The starting design is a nanobody modelled against a PTS EIIA type-1 domain-containing protein from Actinomycetes, which it meets mainly through CDR2 and CDR3.

Target sequence, possibly one domain of the protein: MSLSVLTPLPGTVVAIEDVPDAVFAQKFVGPGVAVDPIRNGQDVTVLAPVSGKLAKIHPHAFVILTEAGVGVLVHLGLDTVTLQGKGFELHAKEGSQVSVGDPVVTWNPTAIEALGFNPICPVITMEVAEENLALPQPGTAVNTGDKLLSVN

Starting nanobody: EVQLVESGGGLVQPGGSLRLSCAASGFSLDSNTYIGWVRRAPGKGEELVARLGFRTGFTSYADSVKGRFTISADISKNTAYLQMNSLRVEDTAVYYCARFGEYYVLLGNPYDYWGQGTLVTVSS

Predicted structure:
């Protein structure tokens, strides 16, 4: 039985190893990919990539825990915790059940980059062995709702 | 107060074994925590060598140590372990026990506590 993780925001796939943050690049949190978001000046609403419990949410990052026990982390930009929520609008509450495609947070990647932050977004499967992932090719263009990766 | 205390390091010949311990205090090893072993060799960055999640018992290992190192824990003793077999000169490093909760991962830096480290030297 496989879990499909859908693309939470549009952009270009980057190998997780190429994310300029050692915690993500070394897969310390888990394996996955990153989405390098489009910079068109517009707000982007980030959607739930899986159904499950919103186990933790901060303005810049969230984890959804699926019924099968797979944690899926979406992190919006690097070092964006230091913004303390500025530039992020939440649409979901910690502890709630979400369905894939539900809005979770709205942010503006262009604006975040203008403040000096890298807006790249790691999408990580926590507690999953890397051999159980089917990952997209780096450089692939993805749109919200496309299948991003799968967990076997 | 949260503390992690590593022990068990030392000098060992190539091919030998060591068992590192990480005694935790100020919190319980439970479903909301991960314990990891991270090493730092001179002139190199940090390398996560092993990780254990307590919700599912999930373990993962760096390719450099897979098959040789085993991470484990005894929840009743609030202690995590790293069994290191078939040691190589390349394994020489200071080994740190690190804690991070699933929720701390949202902060972009999953380590919320580190031990002081224990030195492992592998030389003939």

Residues are numbered sequentially along each chain, not by an antibody scheme. In the binder's CDR3, L106 rests against target K56, H58 and A61, and its backbone hydrogen-bonds to target H60. Binder L48, P110 and Y111 gather around target F28, while binder Y34, R55, T56 and F58 meet target E127. All structures and binding effects here are computed, and only experiments could confirm them.

Each candidate is made from, and compared with, the best design so far, called the working design.

## Tyrosine at 106

What does L106→Y do in CDR3?

It ranks lower. Leucine fits against target K56, H58 and A61, whereas tyrosine leaves the binder without a reliable placement. The longer, rigid side chain may not suit that space.

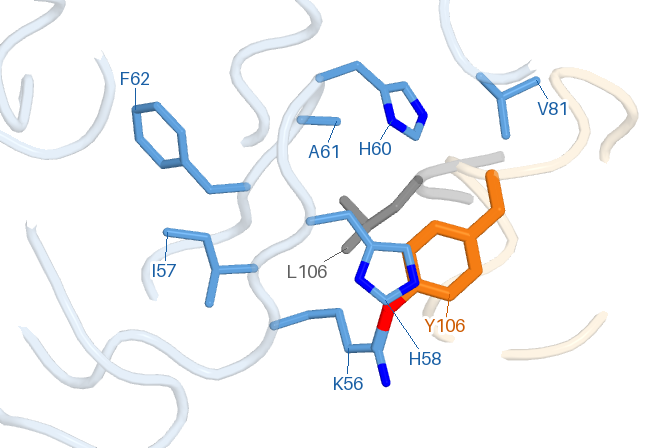
L106→Y near target K56, H58, H60 and A61, with the old side chain gray, the new one orange and target residues blue. Each close-up shows one of several predicted models, with close polar atoms joined by dashes; the text goes by what most predictions agree on, which may be fewer bonds.

## Phenylalanine at 107

How does the neighbouring mutation L107→F fare?

This candidate comes out behind in the prediction. Leucine only grazes target H58 and V81, and with phenylalanine the modelled complex becomes uncertain. Aromatic bulk seems unwelcome at this edge.

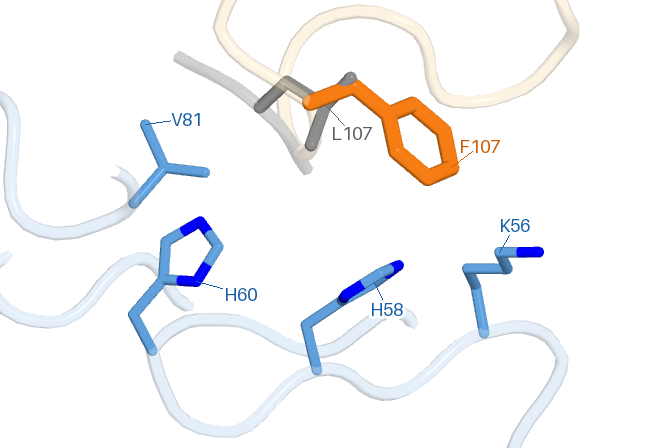
L107→F near target K56, H58, H60 and V81.

## Leucine at 54

What follows from F54→L in CDR2?

It ranks higher and becomes the working design. Neither side chain touches the target consistently, and binder R55 loses its hydrogen bond to the backbone of target G69. The contacts do not explain the gain.

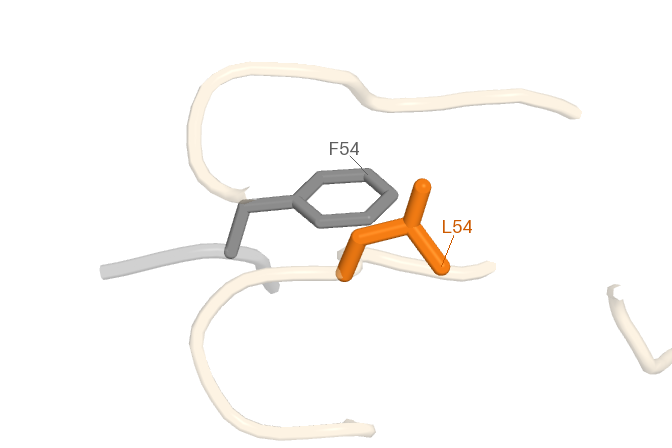
F54→L, with no target residue near enough to draw.

## Histidine at 55

Where does R55→H, also in CDR2, leave the design?

It ranks worse. Arginine only brushes target E127 in the working design, and histidine makes no lasting contact. Being shorter and mostly neutral, it may give up a loose attraction to the glutamate.

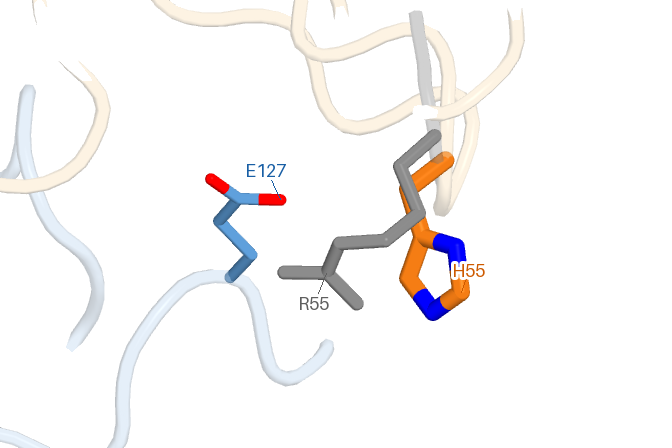
R55→H near target E127.

## Positions 34, 54 and 107

What happens when Y34→I, L54→P and L107→G alter all three CDRs?

The candidate falls far behind in the prediction, with no dependable binding arrangement. Isoleucine cannot reproduce tyrosine's hydrogen bond to target E127. The replaced leucines contact the target little or not at all, but proline restricts a backbone and glycine loosens it, so the loops may change shape. No single mutation can be blamed.

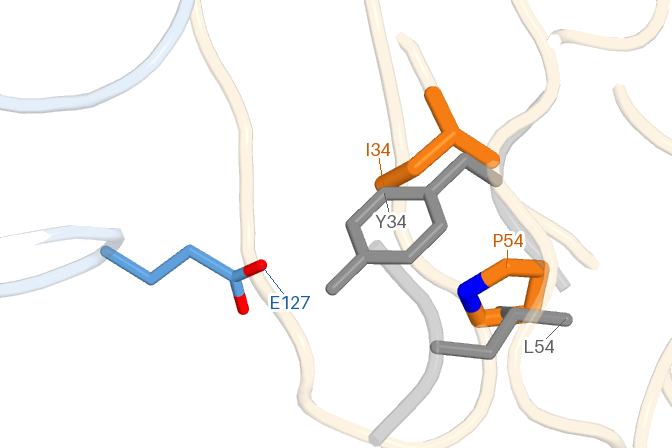
Y34→I and L54→P near target E127, with the variant laid onto the earlier design's pose.

## Positions 51, 104 and 105

What about R51→A in CDR2, with Y104→V and V105→L in CDR3?

Together they rank lower. Alanine loses arginine's hydrogen bond to the backbone of target F28, and valine loses tyrosine's packing against target V23 and V29. Position 105 trades target F24 for V23 while keeping V29, which binder F58 now touches too. The losses plausibly outweigh the gains, though the mutations' effects cannot be separated.

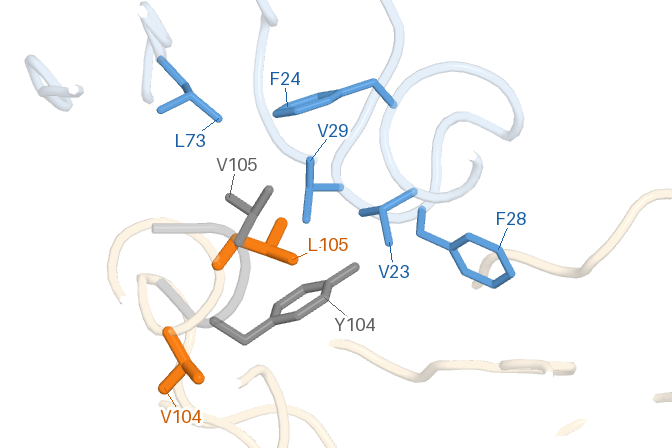
V105→L and Y104→V near target V23, F24, F28 and V29.

## Asparagine at 106

How does L106→N compare?

It ranks far worse. Leucine now lies against target L73 as well as K56, H58 and A61, while the asparagine variant cannot be placed with confidence. The side chains are similar in size, which suggests that hydrophobic character matters here.

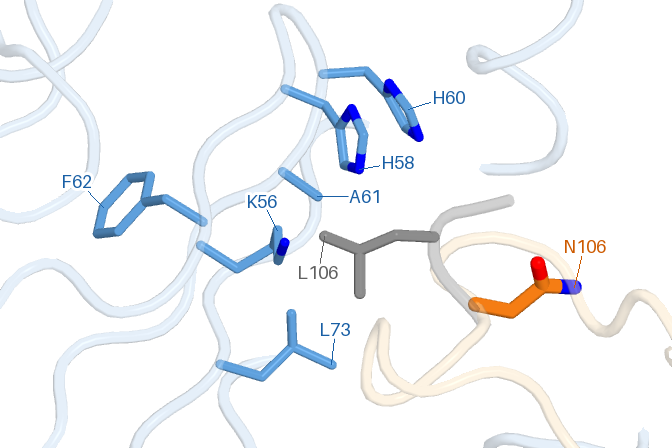
L106→N near target K56, H58, A61 and L73.

## Tryptophan at 104

What is the effect of Y104→W in CDR3?

It comes out ahead in the prediction and is kept. Tyrosine lies against target V23 and V29, whereas tryptophan meets V23 and F28, and binder V105 gains contact with target L73. The broader ring probably covers this hydrophobic patch better.

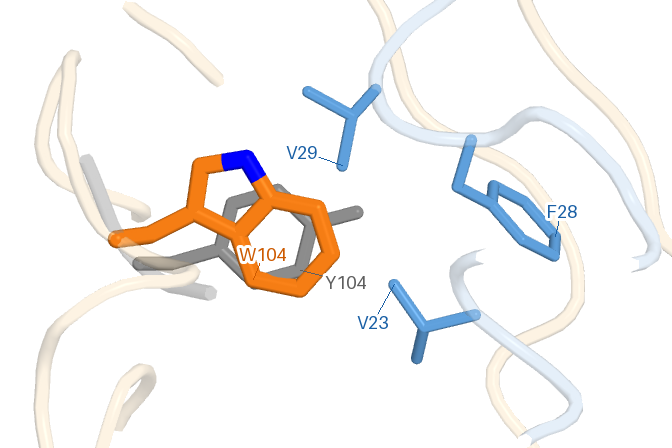
Y104→W near target V23, F28 and V29.

## Tryptophan at 106

And what of L106→W, two residues along?

This one ranks far lower. Tryptophan spreads onto target I57, F62 and V63, but lacks leucine's contact with target L73 and its backbone hydrogen bond to H60. Binder V105 also loses target L73. The ring may lift the loop out of its seat despite touching more of the surface.

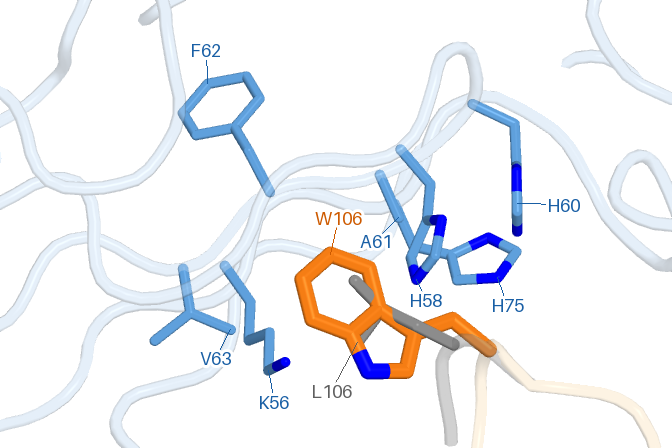
L106→W near target K56, H58, H60, F62 and V63.

## Glutamate at 107

What does L107→E bring to CDR3?

It brings a better rank and joins the working design. Where leucine only skims target H58 and V81, glutamate hydrogen-bonds to H58, and binder L106 gains packing against target F62 and V63. A polar side chain appears to suit this edge.

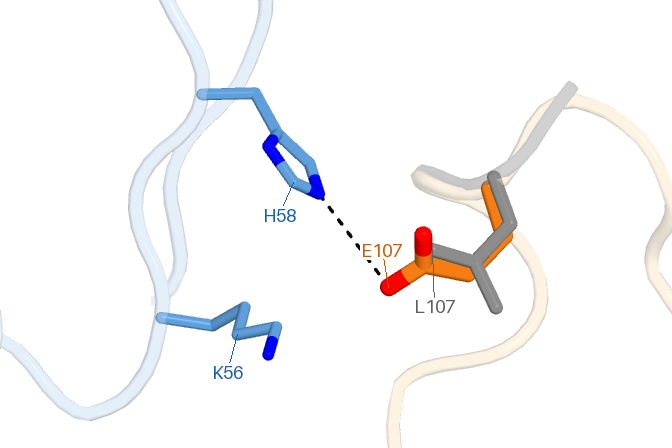
L107→E near target K56 and H58.

## Positions 29, 53 and 101

How do L29→I in CDR1, G53→A in CDR2 and G101→R in CDR3 fare together?

They rank higher, and all are carried forward. Unlike glycine, A53 touches target E127, while binder positions 29 and 101 make no consistent contact before or after. Binder T56 adds packing against E127, but binder Y34 loses its hold there, and binder R51 loses its hydrogen bond to target F28. Closer CDR2 packing may help, although the credit belongs to the set.

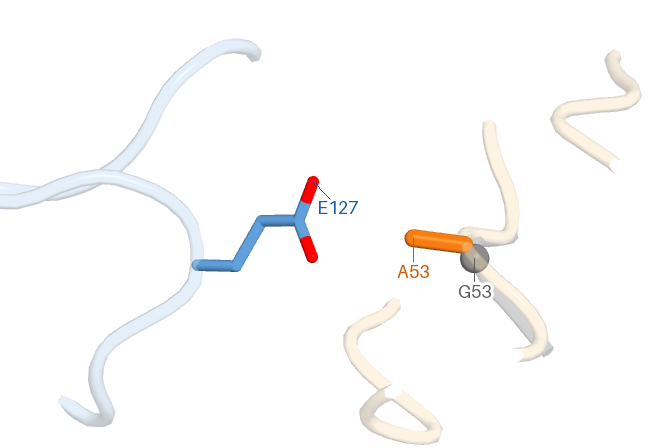
G53→A near target E127.

## Proline at 108

Does G108→P in CDR3 change the ranking?

It stays about level, so glycine remains. Proline rests against target V81, which glycine hardly reaches, but that added contact seems to count for little.

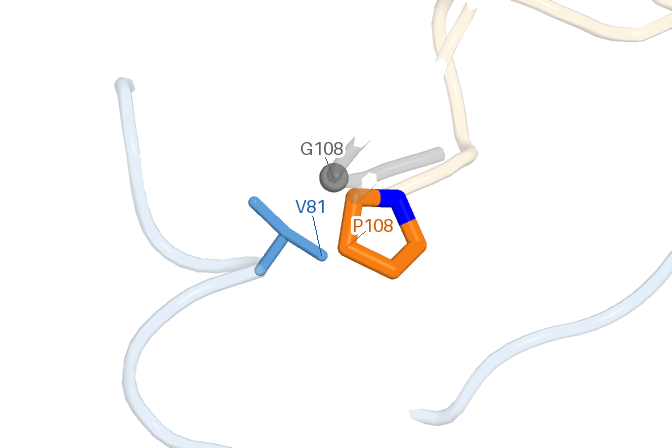
G108→P near target V81.

## Aspartate at 103

Where does Y103→D in CDR3 land?

It lands behind in the prediction. Tyrosine lies against target K56 and V63, and aspartate keeps only K56. Binder L106 loses target F62, V63 and L73, although binder R51 regains its bond to target F28. The ring may support neighbouring packing in a way that a negative charge beside lysine cannot.

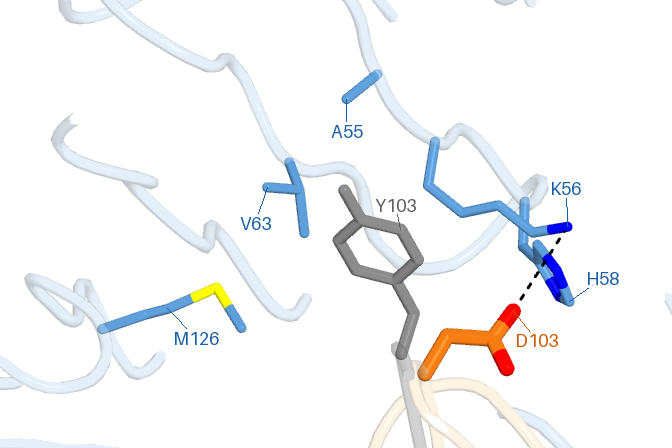
Y103→D near target A55, K56 and V63.

## Asparagine at 108

What comes of G108→N?

The result is roughly a tie, and the mutation is not kept. Like proline, asparagine turns a glancing contact with target V81 into packing, without a predicted benefit.

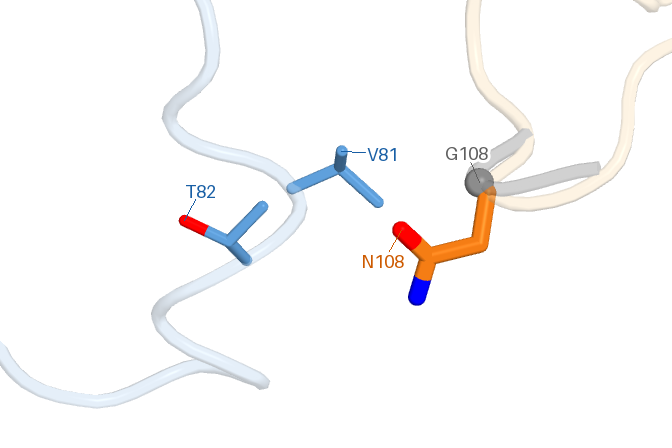
G108→N near target V81 and T82.

## Lysine at 56

How does T56→K in the binder's CDR2 perform?

It ranks about the same, so threonine stays. Lysine still lies against target E127, but hydrogen-bonds to the backbone of target G69 instead. Binder R51 gains a salt bridge to E127 and a bond to the backbone of target F28, while binder S60 loses its own bond to that backbone. These exchanges may cancel out.

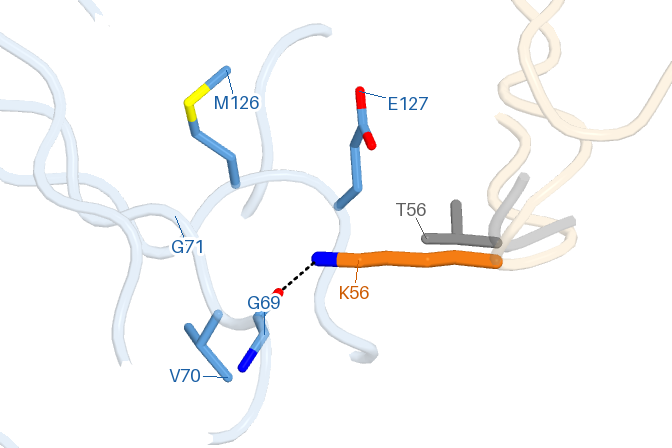
Binder T56→K near target G69, M126 and E127.

## Aspartate at 34

What results from Y34→D in CDR1?

The candidate ranks better and becomes the working design. Tyrosine by now scarcely touches target E127, and aspartate puts a like charge nearby, normally a penalty. However, binder R51 gains packing and a salt bridge with E127, plus a hydrogen bond to the backbone of target F28. The benefit may be indirect, although similar R51 bonds bring no net gain with T56→K.

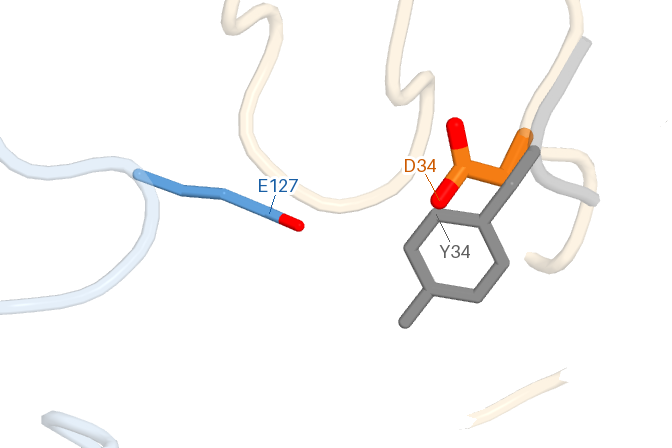
Y34→D near target E127.

## Arginine at 107

What happens when E107→R reverses a charge in CDR3?

The rank hardly moves, and glutamate is retained. Glutamate forms a salt bridge with target K56 and a hydrogen bond with H58. Arginine instead puts positive charge near K56, and binder L106 loses target L73. These contacts do not explain the tie, but perhaps polarity matters more here than the sign of the charge.

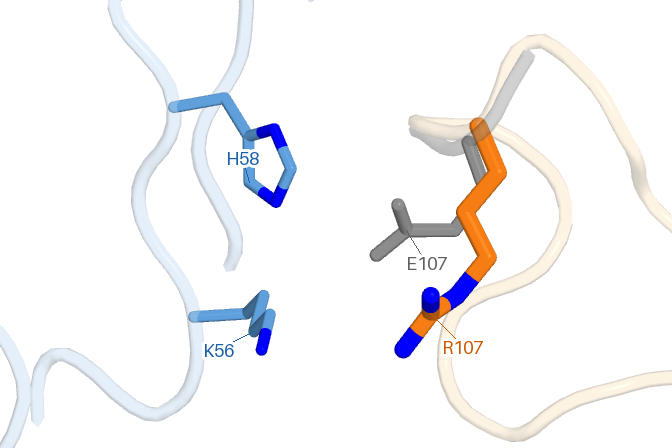
E107→R near target K56 and H58.

## What the target wants

The best design overall carries L29→I, Y34→D, G53→A, F54→L, G101→R, Y104→W and L107→E. It ranks far higher than the start, with a confidently predicted interface.

Final nanobody: EVQLVESGGGLVQPGGSLRLSCAASGFSIDSNTDIGWVRRAPGKGEELVARLALRTGFTSYADSVKGRFTISADISKNTAYLQMNSLRVEDTAVYYCARFREYWVLEGNPYDYWGQGTLVTVSS

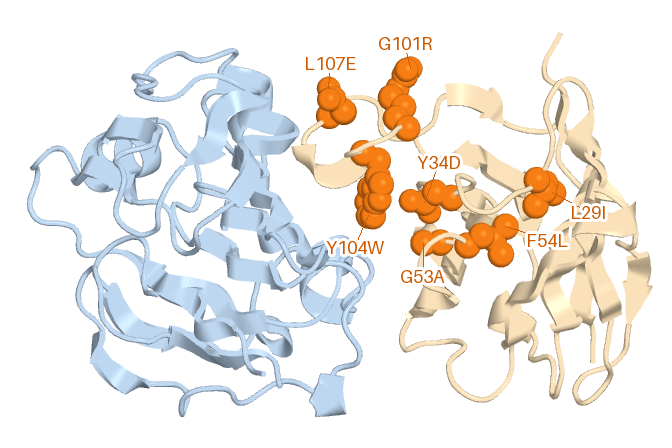
The final complex, with the target pale blue, the binder pale orange and side chains that differ from the start as orange spheres.

The predictions favor a well-fitted hydrophobic CDR3. Leucine at 106 sits against target K56, H58, A61 and L73, with its backbone bonded to H60. Tyrosine at 103 covers target A55, K56 and V63. A broad aromatic at 104 and valine at 105 share the patch formed by target V23, F24, F28 and V29, supported by binder L48 and F58. At 107, a charged side chain of either sign does well.

Around target E127, they favor positive charge and hydrogen-bond donors from CDR2, supplied by binder R51, R55 and T56. They also prefer aspartate to tyrosine at binder position 34, despite its charge.

They disfavor aromatics or asparagine at 106, phenylalanine at 107, aspartate at 103 and histidine at 55. Extra contact alone is not enough: reaching target V81 from 108 brings no predicted gain, and fit at 106 appears to matter more than bulk.